# Designing a minibinder against an ATP-binding cassette domain-containing protein

The target is an ATP-binding cassette domain-containing protein from Gammaproteobacteria.

Target sequence: PFAYGTVNPKVGYVFQRDTVFPWRTVEANIGYGLEIAGVPKAERKARVADAIRQIGLNGFETSFPRMLSGGMRQRVALMRTLLM

Starting minibinder: SPPLNFTDEELVEAAAEVAREVLEDYGLAERSTVEVERDLESNSIIIRITIDGEEFEIIFSLGFLPPDPSESQMRWIFRAVIVKALEEFLAAQ

The predicted pose of the binder on its target:
Amino acid sequence: PFAYGTVNPKVGYVFQRDTVFPWRTVEANIGYGLEIAGVPKAERKARVADAIRQIGLNGFETSFPRMLSGGMRQRVALMRTLLM
Amino acid sequence: SPPLNFTDEELVEAAAEVAREVLEDYGLAERSTVEVERDLESNSIIIRITIDGEEFEIIFSLGFLPPDPSESQMRWIFRAVIVKALEEFLAAQ
């Protein structure tokens, strides 16, 4: 699928920032893919906490997207995508 | 604009190193090549990976990095993006 001349769909999806759930907190957004995949809650919590730390959002775990700057929302959207 | 604490060359080299580490973890190091370039117009790093003659690319906007990121934060994010893209590429085979 990624032979000469083909489009790379994975990069396209990562750059399309449009998938934060405004009714979910930061941690609930980031953990969404793990939740629907049935990852146990303790493992899900640990992986989401690590991701939040890495993207510089410590302290915003229970915040909703409307409380974040545009750059912070972009990072939440990226991480939600990467953990799906 | 690029993070204040890394040059374009440092970003490109870090992305390439992470990509090679990921490919080695997947047992693909000797069957793959990695090329990375900086695209100033889109403010992105473009990571091109070829495995057994089939190429895919990752276009990573530097705007997704946190402000003033540490090297470990930057490399963690590159790794997460590269792993996701690689796994999707392999699943599509």

All structures and binding effects here are computed rather than measured, so they may be mistaken.

## Round 1: Glu55Met

Q: The binder's Glu55, on strand 3, has no steady target contact. What does Glu55Met do to target engagement?

A: Probably nothing, the prediction says. The pose shifts, but methionine finds no partner either. The parent sequence, meaning the best design so far, stays the same.

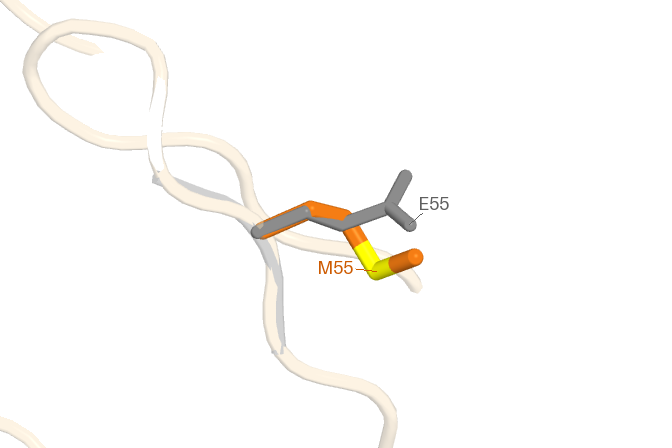
Glu55Met with the old binder overlaid on the new pose and no target residue near enough to draw; close-ups show old side chains gray, new ones orange and target residues blue. These views use one predicted model apiece and draw its polar contacts as dashes; a bond that most other predictions lack is treated as absent in the text.

## Round 2: Ser61Asn + Gly63Ser

Q: The binder's Ser61, on strand 3, lacks steady contact, and its loop residue Gly63 grazes target Gln74. What happens to binding with both substitutions?

A: Predicted binding stays level. The pose moves, but Asn61 finds no partner and Ser63 still only grazes Gln74.

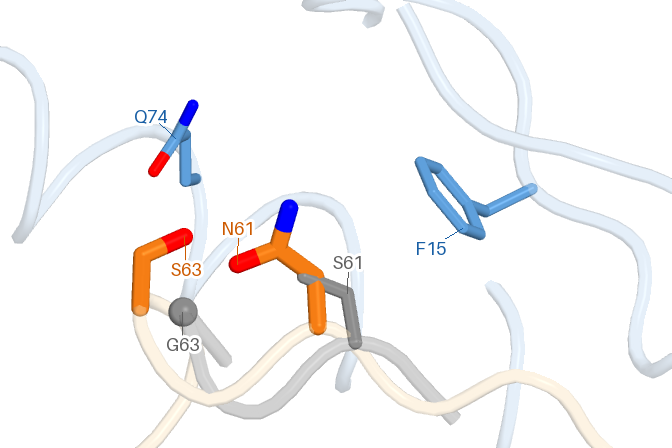
Ser61Asn + Gly63Ser beside target Phe15 and Gln74.

## Round 3: Leu65Gln

Q: The binder's loop residue Leu65 brushes target Arg75. Which binds more tightly, Leu65Gln or the parent sequence?

A: The parent, by a wide predicted margin. The variant has no reliable pose. So light a contact cannot explain this; leucine may instead support the loop's shape.

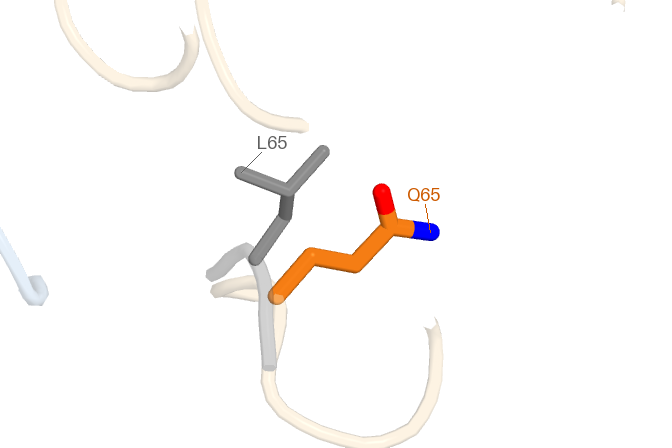
Leu65Gln, with no target residue near enough to draw.

## Round 4: Ile59Asp + Trp76Phe

Q: The binder's Ile59 grazes target Phe15. Its Trp76, on helix 2, hydrogen-bonds to target Asp50 and rests against Ala51, Gln54 and Met79. How does this pair affect engagement?

A: Engagement is predicted to weaken, so the pair is dropped. In a shifted pose, Asp59 has no steady contact, and Phe76 meets target Gln54, Ile55 and Met79 but lacks the ring NH that bonded to Asp50. Binder Val81 also leaves target Leu82, and binder Lys84 loses a hydrogen bond. Either substitution could be responsible.

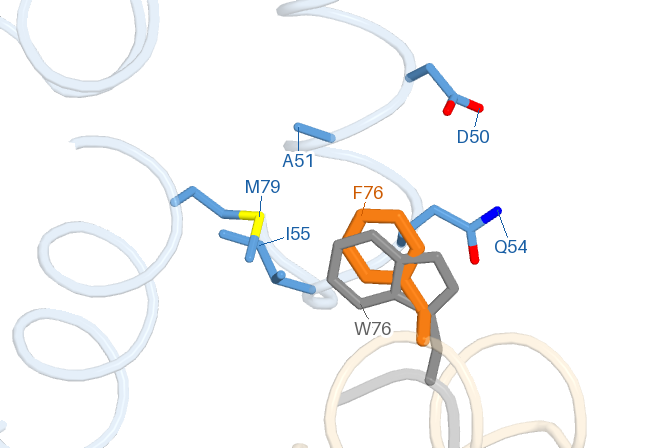
Trp76Phe with target Asp50, Ala51, Gln54, Ile55 and Met79.

## Round 5: Ile77Leu + Phe89Tyr

Q: On binder helix 2, Ile77 lies against target Ile55, while Phe89 has no steady contact. What happens to binding when both change?

A: It is expected to hold level. Leu77 keeps the hydrophobic contact and Tyr89 adds none. Binder Gln73 loses its hydrogen bond to target Gln54 at no apparent cost.

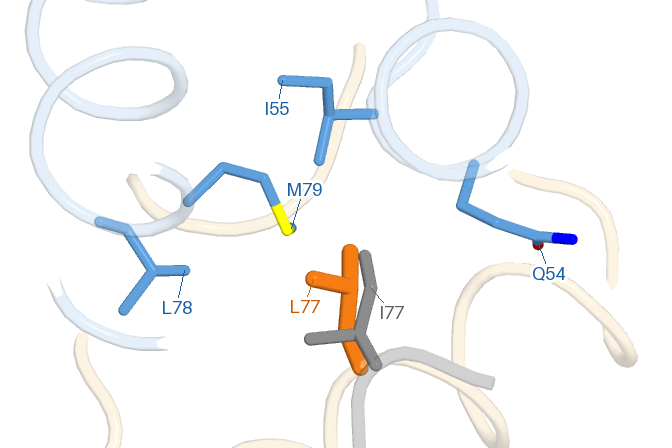
Ile77Leu among target Gln54, Ile55, Leu78 and Met79.

## Round 6: Leu65Ala + Pro67Asp

Q: The binder's loop residues Leu65 and Pro67 both skim target Arg75. Does the variant or the parent bind more tightly?

A: The parent is predicted to bind far better. Both new residues still skim Arg75, but binder Pro66 loses its packing there, and binder Ile77 leaves target Ile55. Removing leucine's bulk, proline's rigidity or both may loosen the loop.

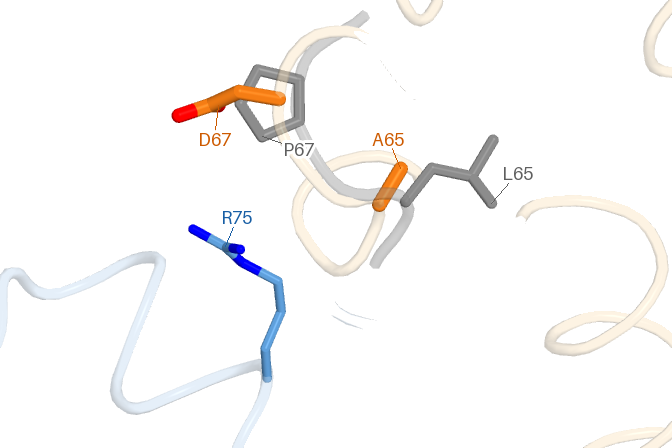
Leu65Ala + Pro67Asp near target Arg75.

## Round 7: Glu88Gln

Q: The binder's Glu88, on helix 2, has no steady target contact. What does Glu88Gln mean for engagement?

A: No change is predicted. Gln88 is equally unengaged, suggesting this charge matters little, although binder Phe64 slips off target Phe15.

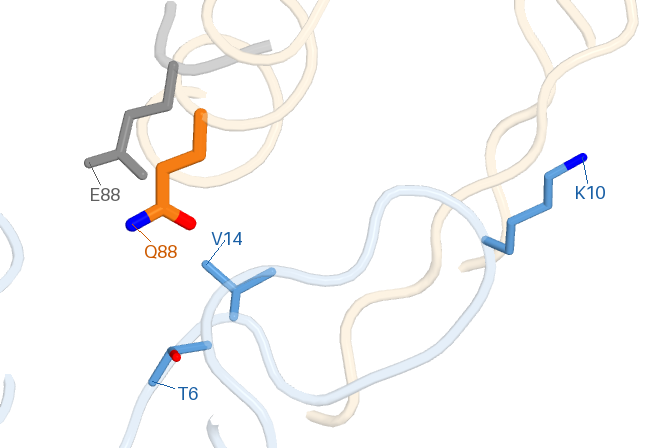
Glu88Gln with target Thr6, Lys10 and Val14.

## Round 8: Glu57Lys + Lys84Tyr

Q: The binder's Glu57, on strand 3, grazes target Val11. Its Lys84, on helix 2, leans on target Leu82 and hydrogen-bonds to the backbone of target Met84. What happens to binding with this pair?

A: Predicted binding improves, and this becomes the parent sequence. Lys57 forms a backbone-to-backbone hydrogen bond with target Tyr13. Tyr84 gives up the Met84 bond but covers target Phe15, Thr81 and Leu82. An aromatic ring plausibly suits that largely hydrophobic patch, though neither substitution is tested alone.

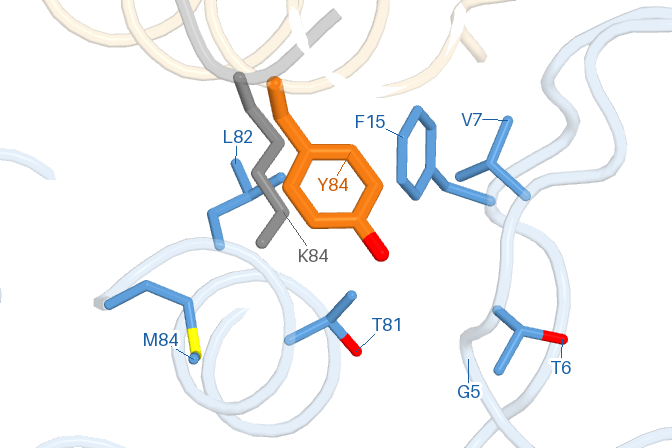
Lys84Tyr with target Phe15, Thr81, Leu82 and Met84.

## Round 9: Phe64Trp

Q: In the parent, binder loop residue Phe64 sits against target Gln74 and Leu78. Which binds more tightly, Phe64Trp or the parent?

A: The variant, according to the prediction, and it becomes the parent sequence. Trp64 keeps both contacts and also reaches target Phe15, while binder Val81 gains target Leu78. The larger ring likely buries more hydrophobic surface, outweighing a lost backbone hydrogen bond between binder Ile59 and target Tyr13.

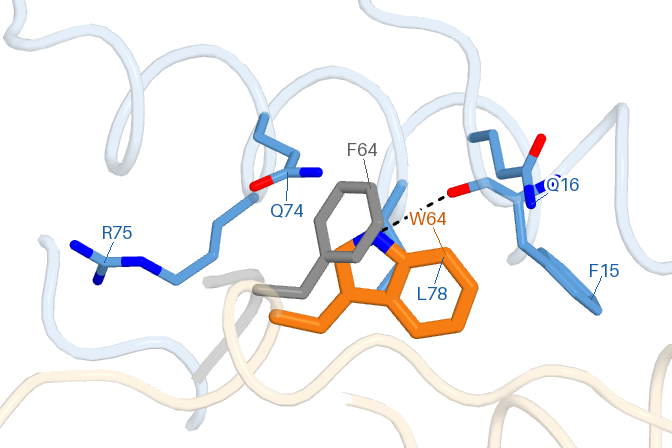
Phe64Trp with target Phe15, Gln74 and Leu78.

## Round 10: Gly63Val + Gln73Ile

Q: The binder's Gly63 brushes target Gly71, Gln74 and Arg75. Its Gln73, on helix 2, lies against target Gln54 and hydrogen-bonds to the backbone of Arg53 and Gln54. How does engagement respond to this pair?

A: It is predicted to weaken sharply. Val63 presses against Gln74 and the Ile59 backbone bond returns, but Ile73 only grazes Gln54. Binder Trp76 loses target Ala51, and binder Ile77 loses target Ile55. Isoleucine's side chain cannot make glutamine's hydrogen bonds, and valine may strain the loop; either could contribute.

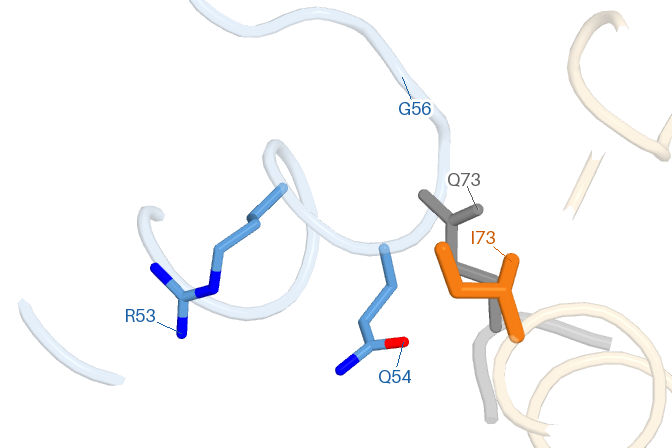
Gln73Ile with target Arg53, Gln54 and Gly56.

## Round 11: Phe56Ile

Q: The binder's Phe56, on strand 3, makes no steady target contact. What happens to binding with Phe56Ile?

A: Modelled binding stays level. Ile56 also stays out of the interface, and it preserves the position's hydrophobic character.

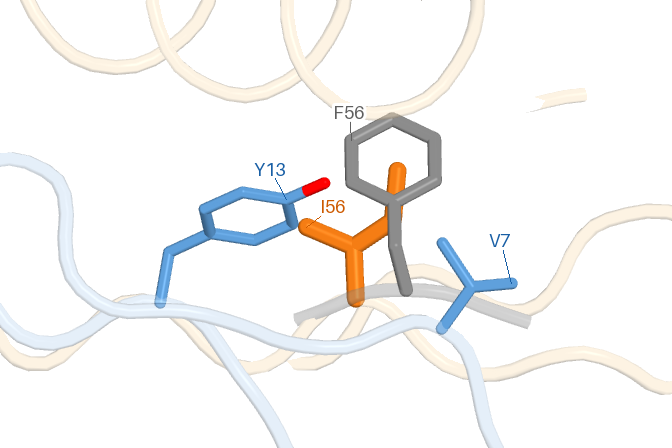
Phe56Ile with target Val7 and Tyr13.

## Round 12: Gly63Ser + Trp76Met

Q: The binder's Gly63 brushes target Gly71, Gln74 and Arg75, and its Trp76 covers Ala51, Gln54 and Met79. Does the variant or the parent bind more tightly?

A: The prediction strongly favors the parent, and the variant finds no dependable pose. Ser63 was tolerated in round 2, which points toward the loss of tryptophan's broad ring, though that round used a different parent.

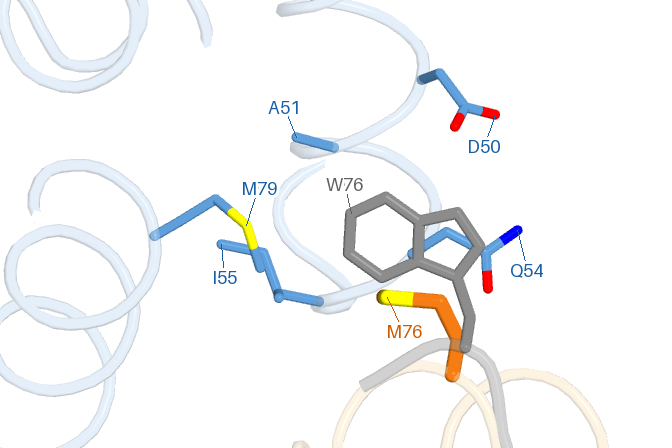
Trp76Met with target Ala51, Gln54 and Met79.

## Round 13: Glu54Ser + Ile59Phe

Q: On strand 3, neither binder Glu54 nor Ile59 has steady target contact in the parent. What does this pair do to engagement?

A: It is expected to stay the same. Ser54 remains unengaged, while Phe59 settles against target Val11 and Gly12. Extra contact does not automatically bring a predicted gain.

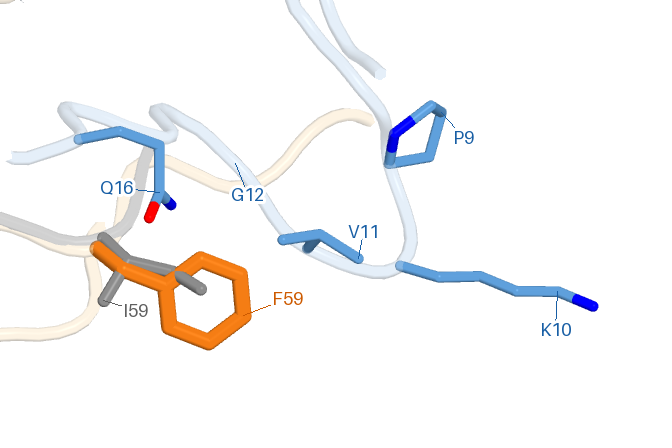
Ile59Phe with target Lys10, Val11 and Gly12.

## Round 14: Leu65Val + Ser72Tyr

Q: The binder's Leu65 skims target Arg75, and its Ser72, on helix 2, skims target Gln54. What happens to binding when both change?

A: Predicted binding deteriorates badly, with no reliable pose. Tyrosine may crowd the interface, but this third setback involving Leu65 also suggests that even hydrophobic valine cannot fill its role.

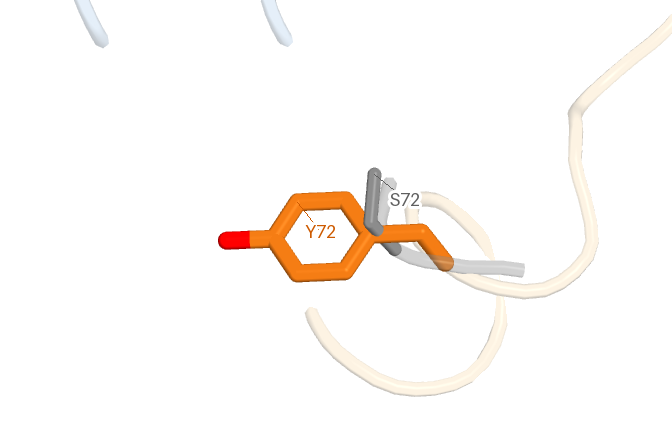
Ser72Tyr, with no target residue near enough to draw.

## Round 15: Lys57Arg + Ala80Ser

Q: In the parent, binder Lys57 only grazes target Val11, and binder Ala80, on helix 2, grazes target Leu82. Which binds more tightly, variant or parent?

A: Neither; their predicted binding is equivalent. Arg57 keeps the positive charge and makes the backbone bond to target Tyr13, while Ser80 is small enough to keep the same light touch.

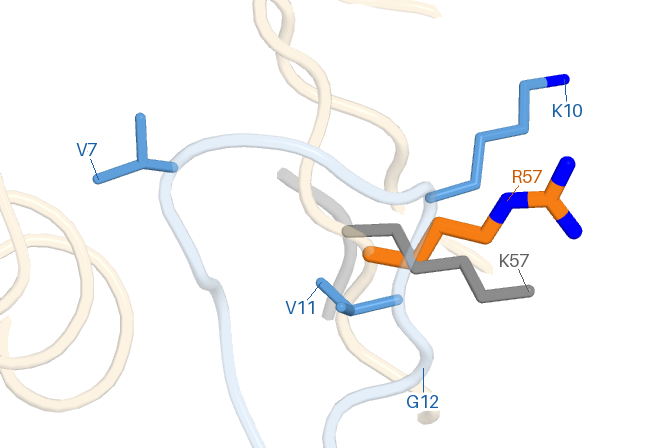
Lys57Arg with target Val7, Lys10, Val11 and Gly12.

## Round 16: Glu55Asp

Q: The binder's Glu55 has no steady target partner. What does Glu55Asp do to engagement?

A: No change is expected. Asp55 brushes target Lys10, apparently too lightly for the opposite charges to help.

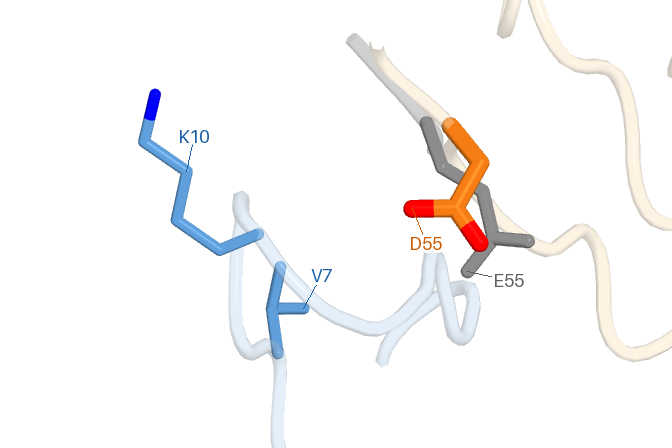
Glu55Asp with target Val7 and Lys10.

## Round 17: Glu55Tyr + Tyr84Ile

Q: The binder's Glu55 is unengaged, while its Tyr84 covers target Phe15, Thr81 and Leu82. What happens to binding with this pair?

A: Predicted binding falls steeply, and no trustworthy pose emerges. Binder position 55 has tolerated methionine and aspartate, so losing the ring at 84 is the likelier cause, though Tyr55 cannot be ruled out.

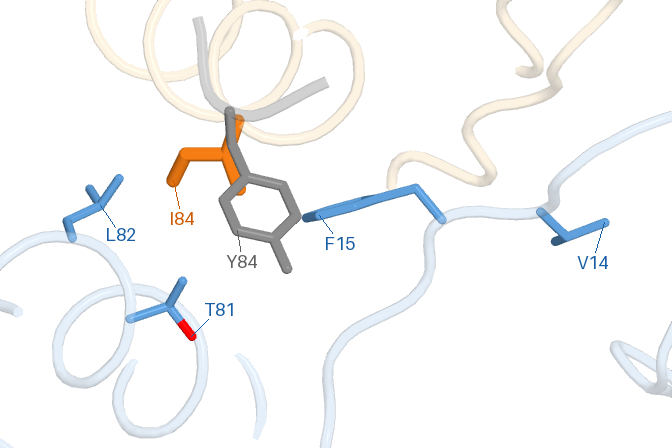
Tyr84Ile with target Val14, Phe15, Thr81 and Leu82.

## Round 18: Ile58Tyr

Q: The binder's Ile58, on strand 3, has no steady target contact. Does Ile58Tyr or the parent bind more tightly?

A: The parent, by a large predicted margin. The pose shifts, Tyr58 meets target Gly5 and Thr6, and binder Val81 gains target Leu82. These added contacts don't explain the loss; perhaps the bulky ring forces a poorer overall fit.

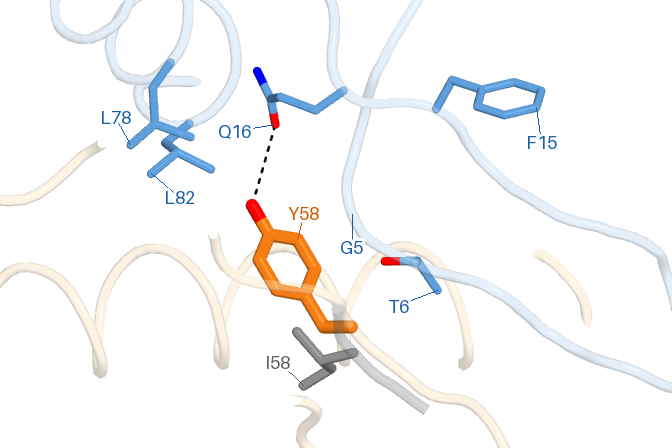
Ile58Tyr with target Gly5, Thr6, Phe15 and Leu82.

## What this target wants from a binder

The best design comes from round 9 and carries Glu57Lys + Phe64Trp + Lys84Tyr. It is predicted to bind far better than the starting design, with a confidently modelled interface.

Final sequence: SPPLNFTDEELVEAAAEVAREVLEDYGLAERSTVEVERDLESNSIIIRITIDGEEFKIIFSLGWLPPDPSESQMRWIFRAVIVYALEEFLAAQ

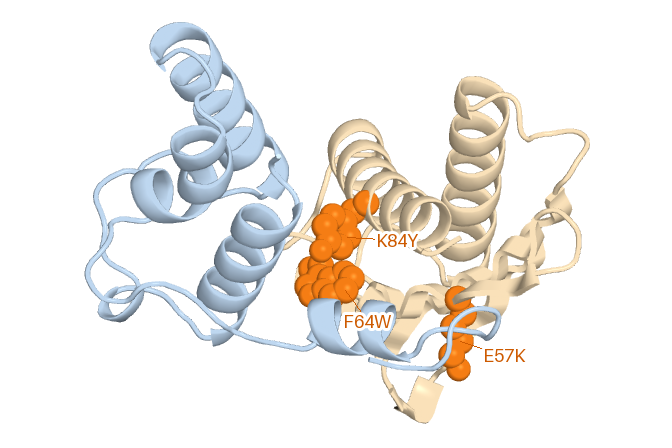
The final complex, with the target pale blue, the binder pale orange and side chains that differ from the start as orange spheres.

The predictions favor large aromatic side chains around target Phe15, Leu78 and Leu82. Binder Trp64 and Tyr84 cover this patch, helped by Val81, and only Trp64's benefit is shown in isolation.

Around target Gln54 and Ile55, they favor keeping binder Trp76 for broad packing, Gln73 for hydrogen bonds to the target backbone, Pro66 in the loop, and isoleucine or leucine at 77.

The predictions argue against replacing binder Leu65 or putting tyrosine at 58, even though neither original residue makes much target contact. Shrinking the binder's rings at 76 or 84 and removing Gln73 also look risky, on evidence from paired substitutions. Binder positions 54 to 56, 61, 88 and 89 accept some changes but offer no predicted gain.